Scientist: How does a small protein grip a surface where greasy methionines and an exposed strand edge lie among charged arginines and lysines? That is the problem posed by PhnG, a protein of the phosphonate C-P lyase system from Pseudomonadota.

The target sequence is: MKTLDATSDRARWMSLLAKAPRNTLMDAATQYGPLPEFLWMRKPETGLAMVRARAGGTGMQFNQGEMTITRCAVRLVSGETGIAYIAGRDKRHAELAAIFDALMQSNARNNVRSLVLDKVERKIAEQRQAARARAQATKVEFMTMVRGED

The starting 91-residue minibinder is: SLYDLLNFKGGKYRVIILIFDKNDNFLELPLQEEVEFDEDDDEDEVEEKIEKVMKKAAEEEKDENPDVADALLGEDDDGEYIVFIFVEKIN

The predicted pose of the binder on its target:
């Protein structure tokens, strides 16, 4: 089985762009500088998607629900096509995600990685670490209270 | 349901399938399929046509990505994946 090809790498950076925390892409875009000229292949549009997922590991239940998705697609004048699918209604986030997806396919890849994707990864890691620290502190407090009753 | 989400009209539609793992990472690029609905299709017929699309997508994935194929069919017993199905009319 092949590991990592251009398609697999793209799915990863599309994921980072889509789940970038609030304002992270807008802040990164400011630092990145002027964005290239592009044409809309699909203007930002918010719609509903059906969710297909199972609840729990052994359930025979099949969960269906609805989620708001914003999507767009751009074509850089240099020829690259970028796409984005973002949970929620943030059209500017979707626009930036599509533009950076296109730039990751161009000779600007290293700049986007260093100025945008690395920042996004760092912000996600910071949020994940903060969440784990809160959960661990709660666990320790509970265990101390249970044992201290002796 | 997808029938309700479409505010149904017959015609040609694009089915976009997004597959995420439990960490909200795209497992691979969004999949796209086409489907045509008859103007008089009811909810059961729309759902059946969507299921046929999902089966076609799963068949195309099963050799290289059997776990993805299982998720597309709703056979992800461990709940490792989340599948979003987005349907849009083609103009």
């Amino acid at each position: 089985m092949k590991t990592l090809d251009a398609t697999s790498d793209r799915a990863r950076w599309m994921s980072l762009l889509a789940k970038a925390p609030r304002n992270t892409l807008m802040d990164a875009a400011t630092q990145y500088g002027p964005l290239p000229e592009f044409l809309w292949m699909r203007k930002p549009e918010t719609g509903l998607a059906m969710v297909r997922a199972r609840a729990g590991g052994t359930g025979m239940q099949f969960n269906q629900g609805e989620m708001t998705i914003t999507r767009c697609a751009v074509r850089l004048v240099s020829g690259e096509t970028g796409i984005a699918y973002i949970a929620g209604r943030d059209k500017r986030h979707a626009e930036l995600a599509a533009i950076f997806d296109a730039l990751m396919q161009s000779n600007a890849r290293n700049n986007v990685r260093s100025l945008v994707l690395d920042k996004v990864e760092r912000k996600i890691a910071e949020q994940r670490q903060a969440a784990r620290a809160r959960a661990q502190a709660t666990k320790v407090e509970f265990m101390t209270m249970v044992r201290g009753e002796d | 349901s997808l029938y309700d989400l479409l505010n149904f009209k017959g015609g040609k539609y694009r089915v976009i399938i997004l597959i995420f793992d439990k960490n909200d990472n795209f497992l691979e690029l969004p999949l796209q399929e086409e489907v045509e609905f008859d103007e008089d299709d009811d909810e059961d017929e729309v759902e059946e046509k969507i299921e046929k699309v999902m089966k076609k997508a799963a068949e195309e994935e099963k050799d290289e990505n059997p776990d993805v194929a299982d998720a597309l069919l709703g056979e992800d017993d461990d709940g490792e994946y989340i599948v979003f199905i987005f349907v849009e009319k083609i103009n």

Colleague: Nothing here comes from an assay; all structures and effects on binding are model predictions. Each variant is compared with the template, the best design so far.

Scientist: What is the net effect on binding of P30I with E51Y?

Colleague: A predicted net loss. In the template, loop residue Pro30 rests against the target's Met14 and Tyr85, and helical Glu51 forms a salt bridge with its Arg52. The variant cannot be placed reliably, and either substitution could be responsible.

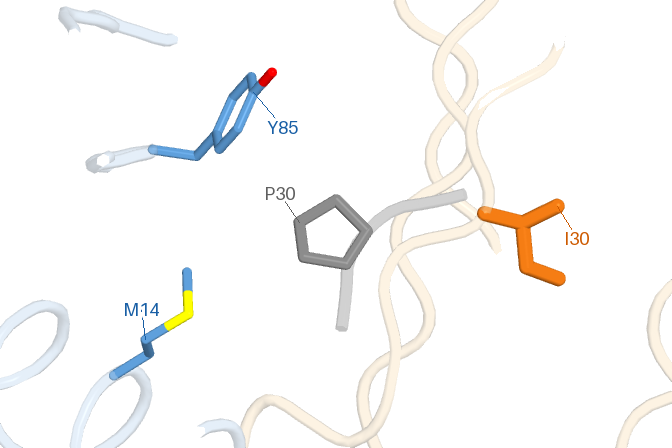
P30I is overlaid on the template's pose near target Met14 and Tyr85, with the old side chain gray, the new one orange and target residues blue. Only one of the repeated predictions is pictured each time, with dashes for its possible hydrogen bonds; the text goes by what most predictions agree on, which may be fewer bonds.

Scientist: Is binding preserved with L18Y and I85M?

Colleague: No, it's predicted to fall. Both are strand positions: binder Leu18 contacts target Tyr85, while binder Ile85 pairs its backbone with target Met50. A tyrosine might crowd the first contact, but without a dependable pose that is conjecture.

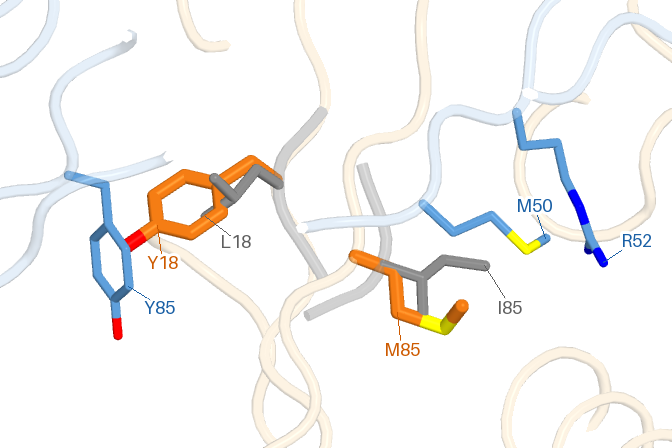
L18Y and I85M are overlaid on the template's pose beside target Met50, Arg52 and Tyr85.

Scientist: Will the target be bound less tightly after L18E and F86Y?

Colleague: Yes, less tightly, the model says, with no clear docking arrangement. The template's strand residue Phe86 lies against target Gly47, Leu48, Ala49 and Arg71. Tyrosine keeps that ring, whereas glutamate puts a charge where Leu18 offers a nonpolar contact.

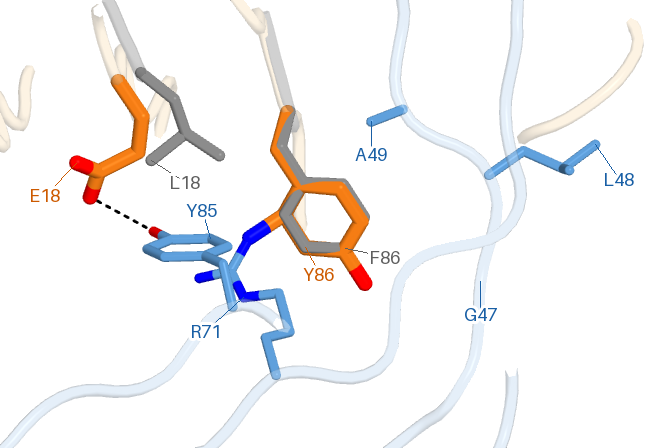
L18E and F86Y are shown with target Gly47, Leu48, Ala49, Arg71 and Tyr85.

Scientist: Judge the N23D, F26W variant: does binding drop?

Colleague: No, predicted binding holds steady. In this binder loop, Trp26 keeps phenylalanine's contacts with target Met14 and Ser15 and reaches Tyr85 too. Asp23 only grazes target Lys19, losing asparagine's backbone hydrogen bond. The effects may offset each other; neither substitution is kept.

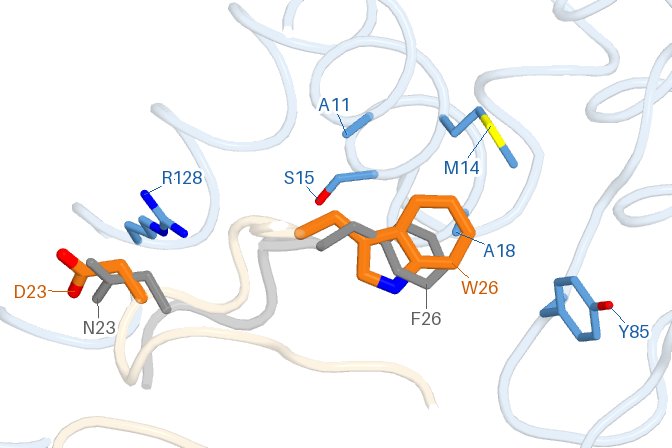
N23D and F26W appear with target Met14, Ser15, Tyr85 and Arg128.

Scientist: I'm deciding whether to order F26E with E51L. Does it bind better or worse?

Colleague: Worse, by prediction, and no trustworthy pose emerges. The binder trades its ring beside target Met14 for a charge and gives up the carboxylate that pairs with target Arg52. Either could hurt.

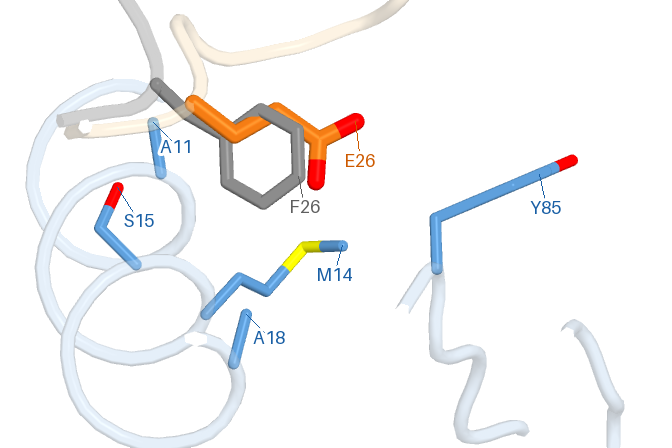
F26E is overlaid on the template's pose near target Met14, Ser15 and Tyr85.

Scientist: Good or bad for binding: F86Y alone?

Colleague: Neither, in the model, so the template stays. Tyr86 touches the same target residues as phenylalanine, and binder Ile16 gains contact with target Arg71. That tolerance suggests L18E causes the loss when the two are combined.

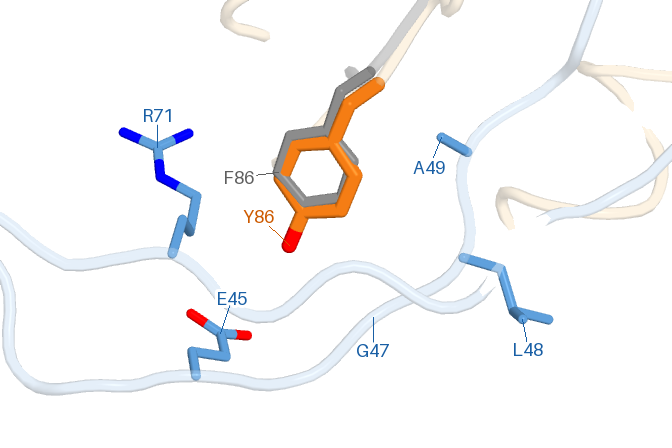
F86Y is shown against target Glu45, Gly47, Leu48, Ala49 and Arg71.

Scientist: What is the net effect of F84V?

Colleague: A large predicted gain in binding, making this the template. On the binder's pairing strand, Phe84 contacts target Val51, Met67 and Ile69; Val84 keeps only Met67, and binder Phe86 loses target Leu48. Shedding contacts doesn't explain a gain. Perhaps the ring is too bulky here, while compact, beta-branched valine suits a strand.

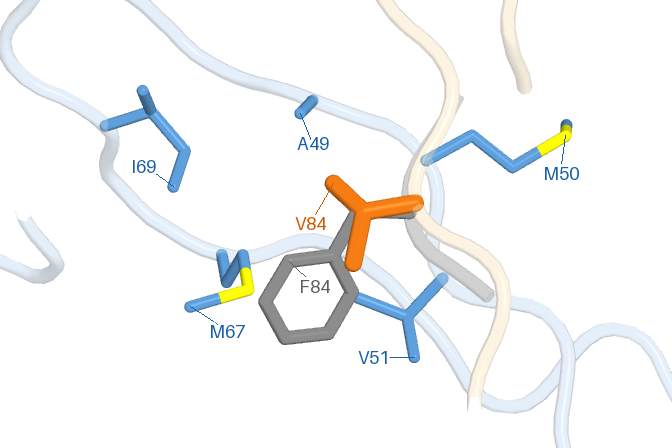
F84V is shown with target Val51, Met67 and Ile69.

Scientist: Does binding survive F26V with I85Q?

Colleague: It's predicted to be greatly reduced, with no reliable pose. Binder Ile85 now leans on target Arg52 besides pairing with Met50. Polar glutamine may support that strand poorly, and valine may be too short to replace Phe26 against target Met14.

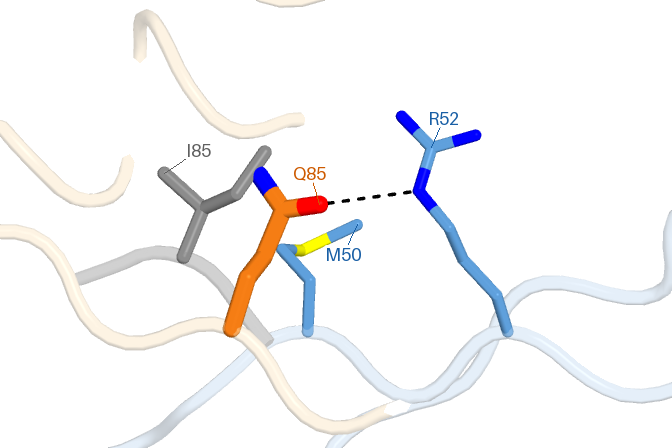
I85Q appears beside target Met50 and Arg52.

Scientist: Will the target be held less tightly after E28N and V83L?

Colleague: No, more tightly in the model, and both carry forward. Leu83 retains valine's backbone pairing with target Arg52 and adds packing against it, plausibly through longer reach. Binder Asp76 gains a salt bridge to target Arg54. Loop residue Asn28, like the glutamate, only brushes target Thr7 and Ala11, though its contribution can't be excluded.

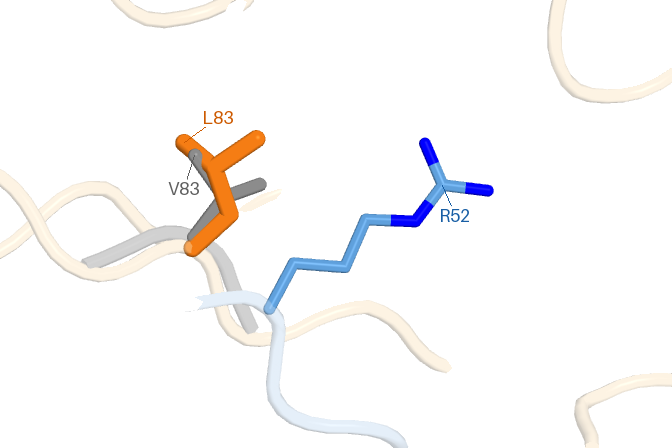
V83L is shown next to target Arg52.

Scientist: Judge D77H: does binding drop?

Colleague: No, computed binding holds steady, and the template stands. Aspartate and histidine both just skim target Arg54 from a loop, so little seems at stake. Binder Ile85 loses its packing against target Met50 without evident cost.

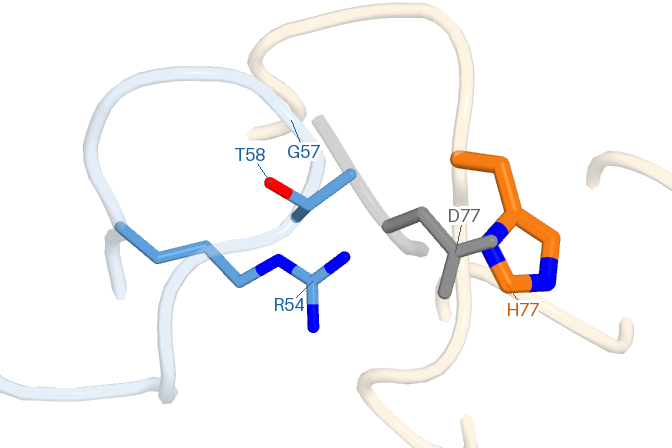
D77H appears near target Arg54, Gly57 and Thr58.

Scientist: If I order F26Q, should I expect better or worse binding?

Colleague: Worse; predicted binding drops. Gln26 keeps the backbone hydrogen bond and packing with target Ser15 but loses Met14, and binder Asn25 no longer rests on Ser15. This lone substitution suggests that the ring's nonpolar contact with methionine matters.

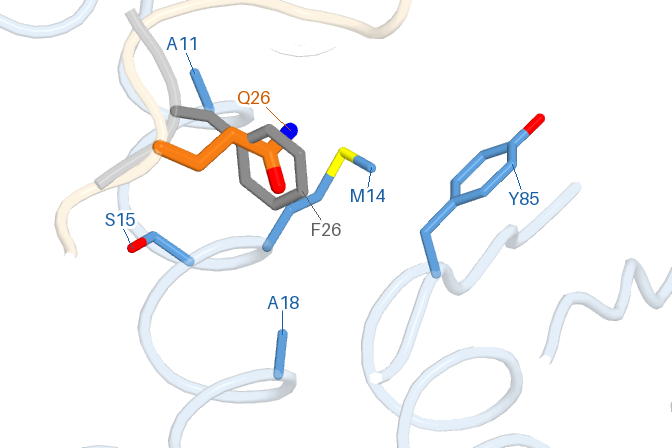
F26Q is shown with target Met14, Ser15 and Ala18.

Scientist: Good or bad for binding: N23D with F86K?

Colleague: Good, by prediction, and both join the template. Phe86 contacts target Ala49, Arg71 and Tyr85; Lys86 keeps Ala49, reaches Ile69 and forms a salt bridge with Glu45, which may outweigh sitting near positive Arg71. Asp23 preserves the backbone hydrogen bond to target Lys19. Among other shifts, binder Leu27 gains hydrogen bonds to target Thr7, while binder Asp76 loses its salt bridge. Neither substitution can take sole credit.

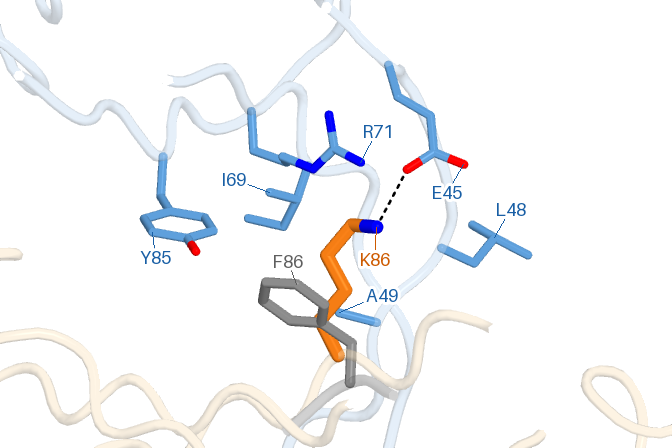
F86K is shown among target Glu45, Ala49, Ile69 and Arg71.

Scientist: What is the net effect of F26E with V87F?

Colleague: A large predicted loss of binding. Glu26 hardly reaches target Ser15 and abandons Met14, while the neighbouring Asp23 loses its bond to target Lys19. On the binder strand, Phe87 meets target Met50 where valine has no steady contact, but that apparently cannot compensate for the loosened loop.

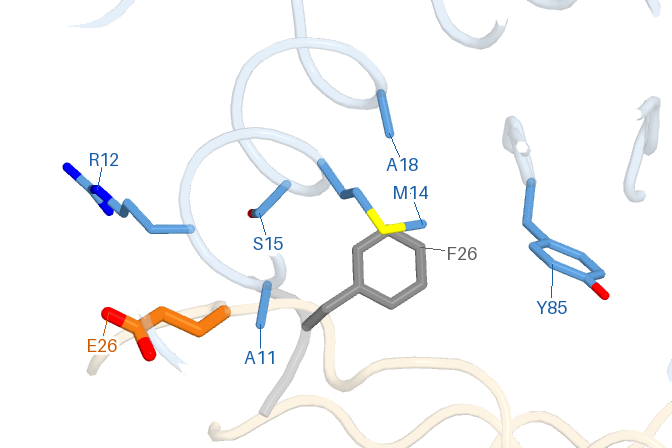
F26E appears with target Arg12, Met14 and Ser15.

Scientist: Is binding preserved with D23K and D77H?

Colleague: Yes, essentially preserved in the model; neither is adopted. Lys23 keeps the hydrogen bond to target Lys19 despite the charge reversal, presumably because it uses the backbone. His77 loses the backbone pairing that Asp77 now has with target Gly57, and binder Tyr81 loses its hold on target Arg54. The contacts don't explain why that costs so little.

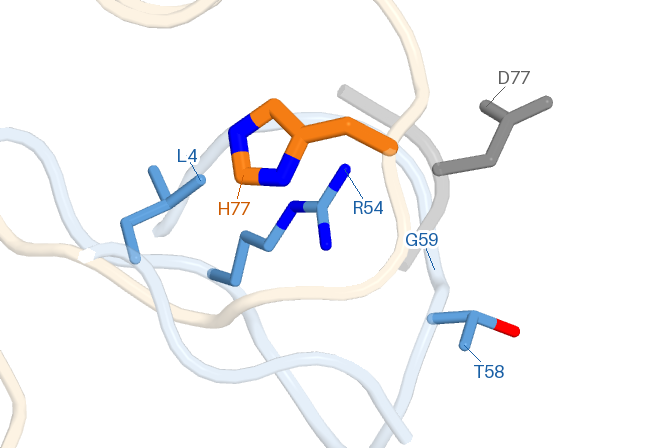
D77H is shown with target Leu4, Arg54, Thr58 and Gly59.

Scientist: Will the target be bound less tightly after F26R and L27F?

Colleague: Yes, far less tightly by prediction, with no convincing pose. Arginine puts a charge where Phe26 meets target Met14. Binder Leu27 nestles against target Leu4 and hydrogen-bonds to Thr7 through its backbone, an arrangement a bulkier ring might also disturb.

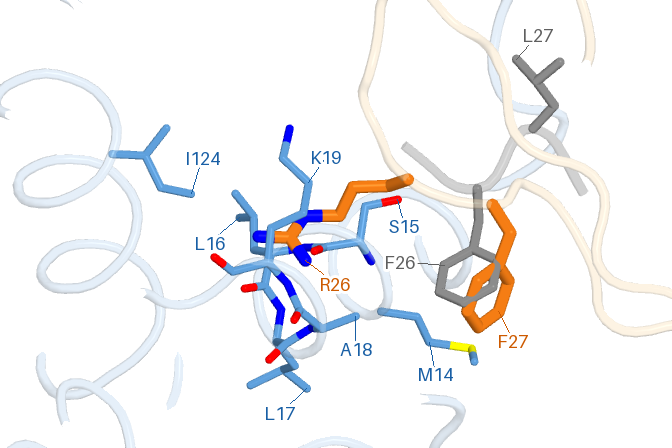
F26R and L27F are overlaid on the template's pose near target Met14, Ser15, Ala18 and Lys19.

Scientist: Judge I82R with L83I: does binding drop?

Colleague: No, it's expected to hold steady, leaving the template unchanged. Strand position 82 only grazes target Val51 and Arg52 with either side chain. Ile83 keeps the backbone pairing with Arg52 but loses leucine's packing. Binder Asp77 and Tyr81 lose backbone bonds, while Phe26 gains target Ala18, perhaps compensating.

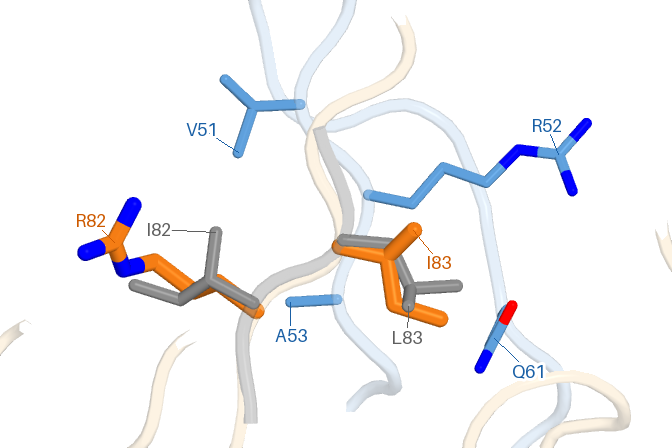
I82R and L83I appear beside target Val51, Arg52, Ala53 and Gln61.

Scientist: Which design comes out best overall?

Colleague: The one carrying N23D, E28N, V83L, F84V and F86K. It is predicted to bind far better than the start, with a confidently modelled interface.

Its sequence is: SLYDLLNFKGGKYRVIILIFDKDDNFLNLPLQEEVEFDEDDDEDEVEEKIEKVMKKAAEEEKDENPDVADALLGEDDDGEYILVIKVEKIN

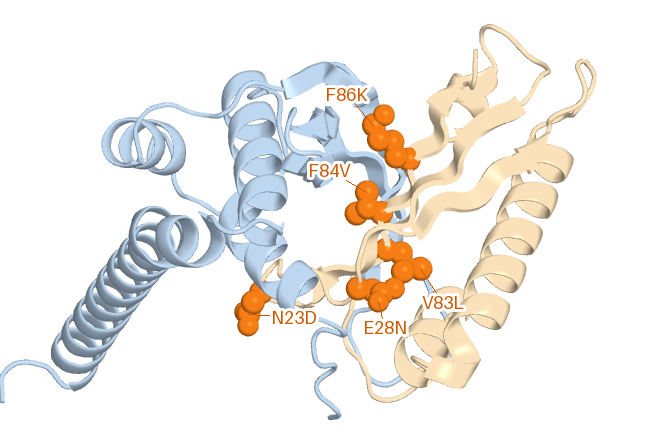
The whole complex shows the target in pale blue and the binder in pale orange, with side chains that differ from the start as orange spheres.

Scientist: So what does this target want from a binder?

Colleague: The predictions favor a strand whose positions 83 and 85 pair with the backbone of target Arg52 and Met50. Between them, valine rather than phenylalanine at 84, facing target Met67, gives the clearest single gain. Leucine at 83 and lysine at 86, near target Glu45, are favored too, though each arrives with a partner substitution.

They also favor an aromatic residue at binder position 26 against target Met14, and nonpolar Leu18 against target Tyr85. Avoid polar or charged replacements at 26, and probably a charge at 18. Keeping the binder's Leu27, Pro30, Glu51 and Ile85 is prudent, although that evidence comes only from paired substitutions. Binder positions 23, 77 and 82 appear to tolerate changes in charge.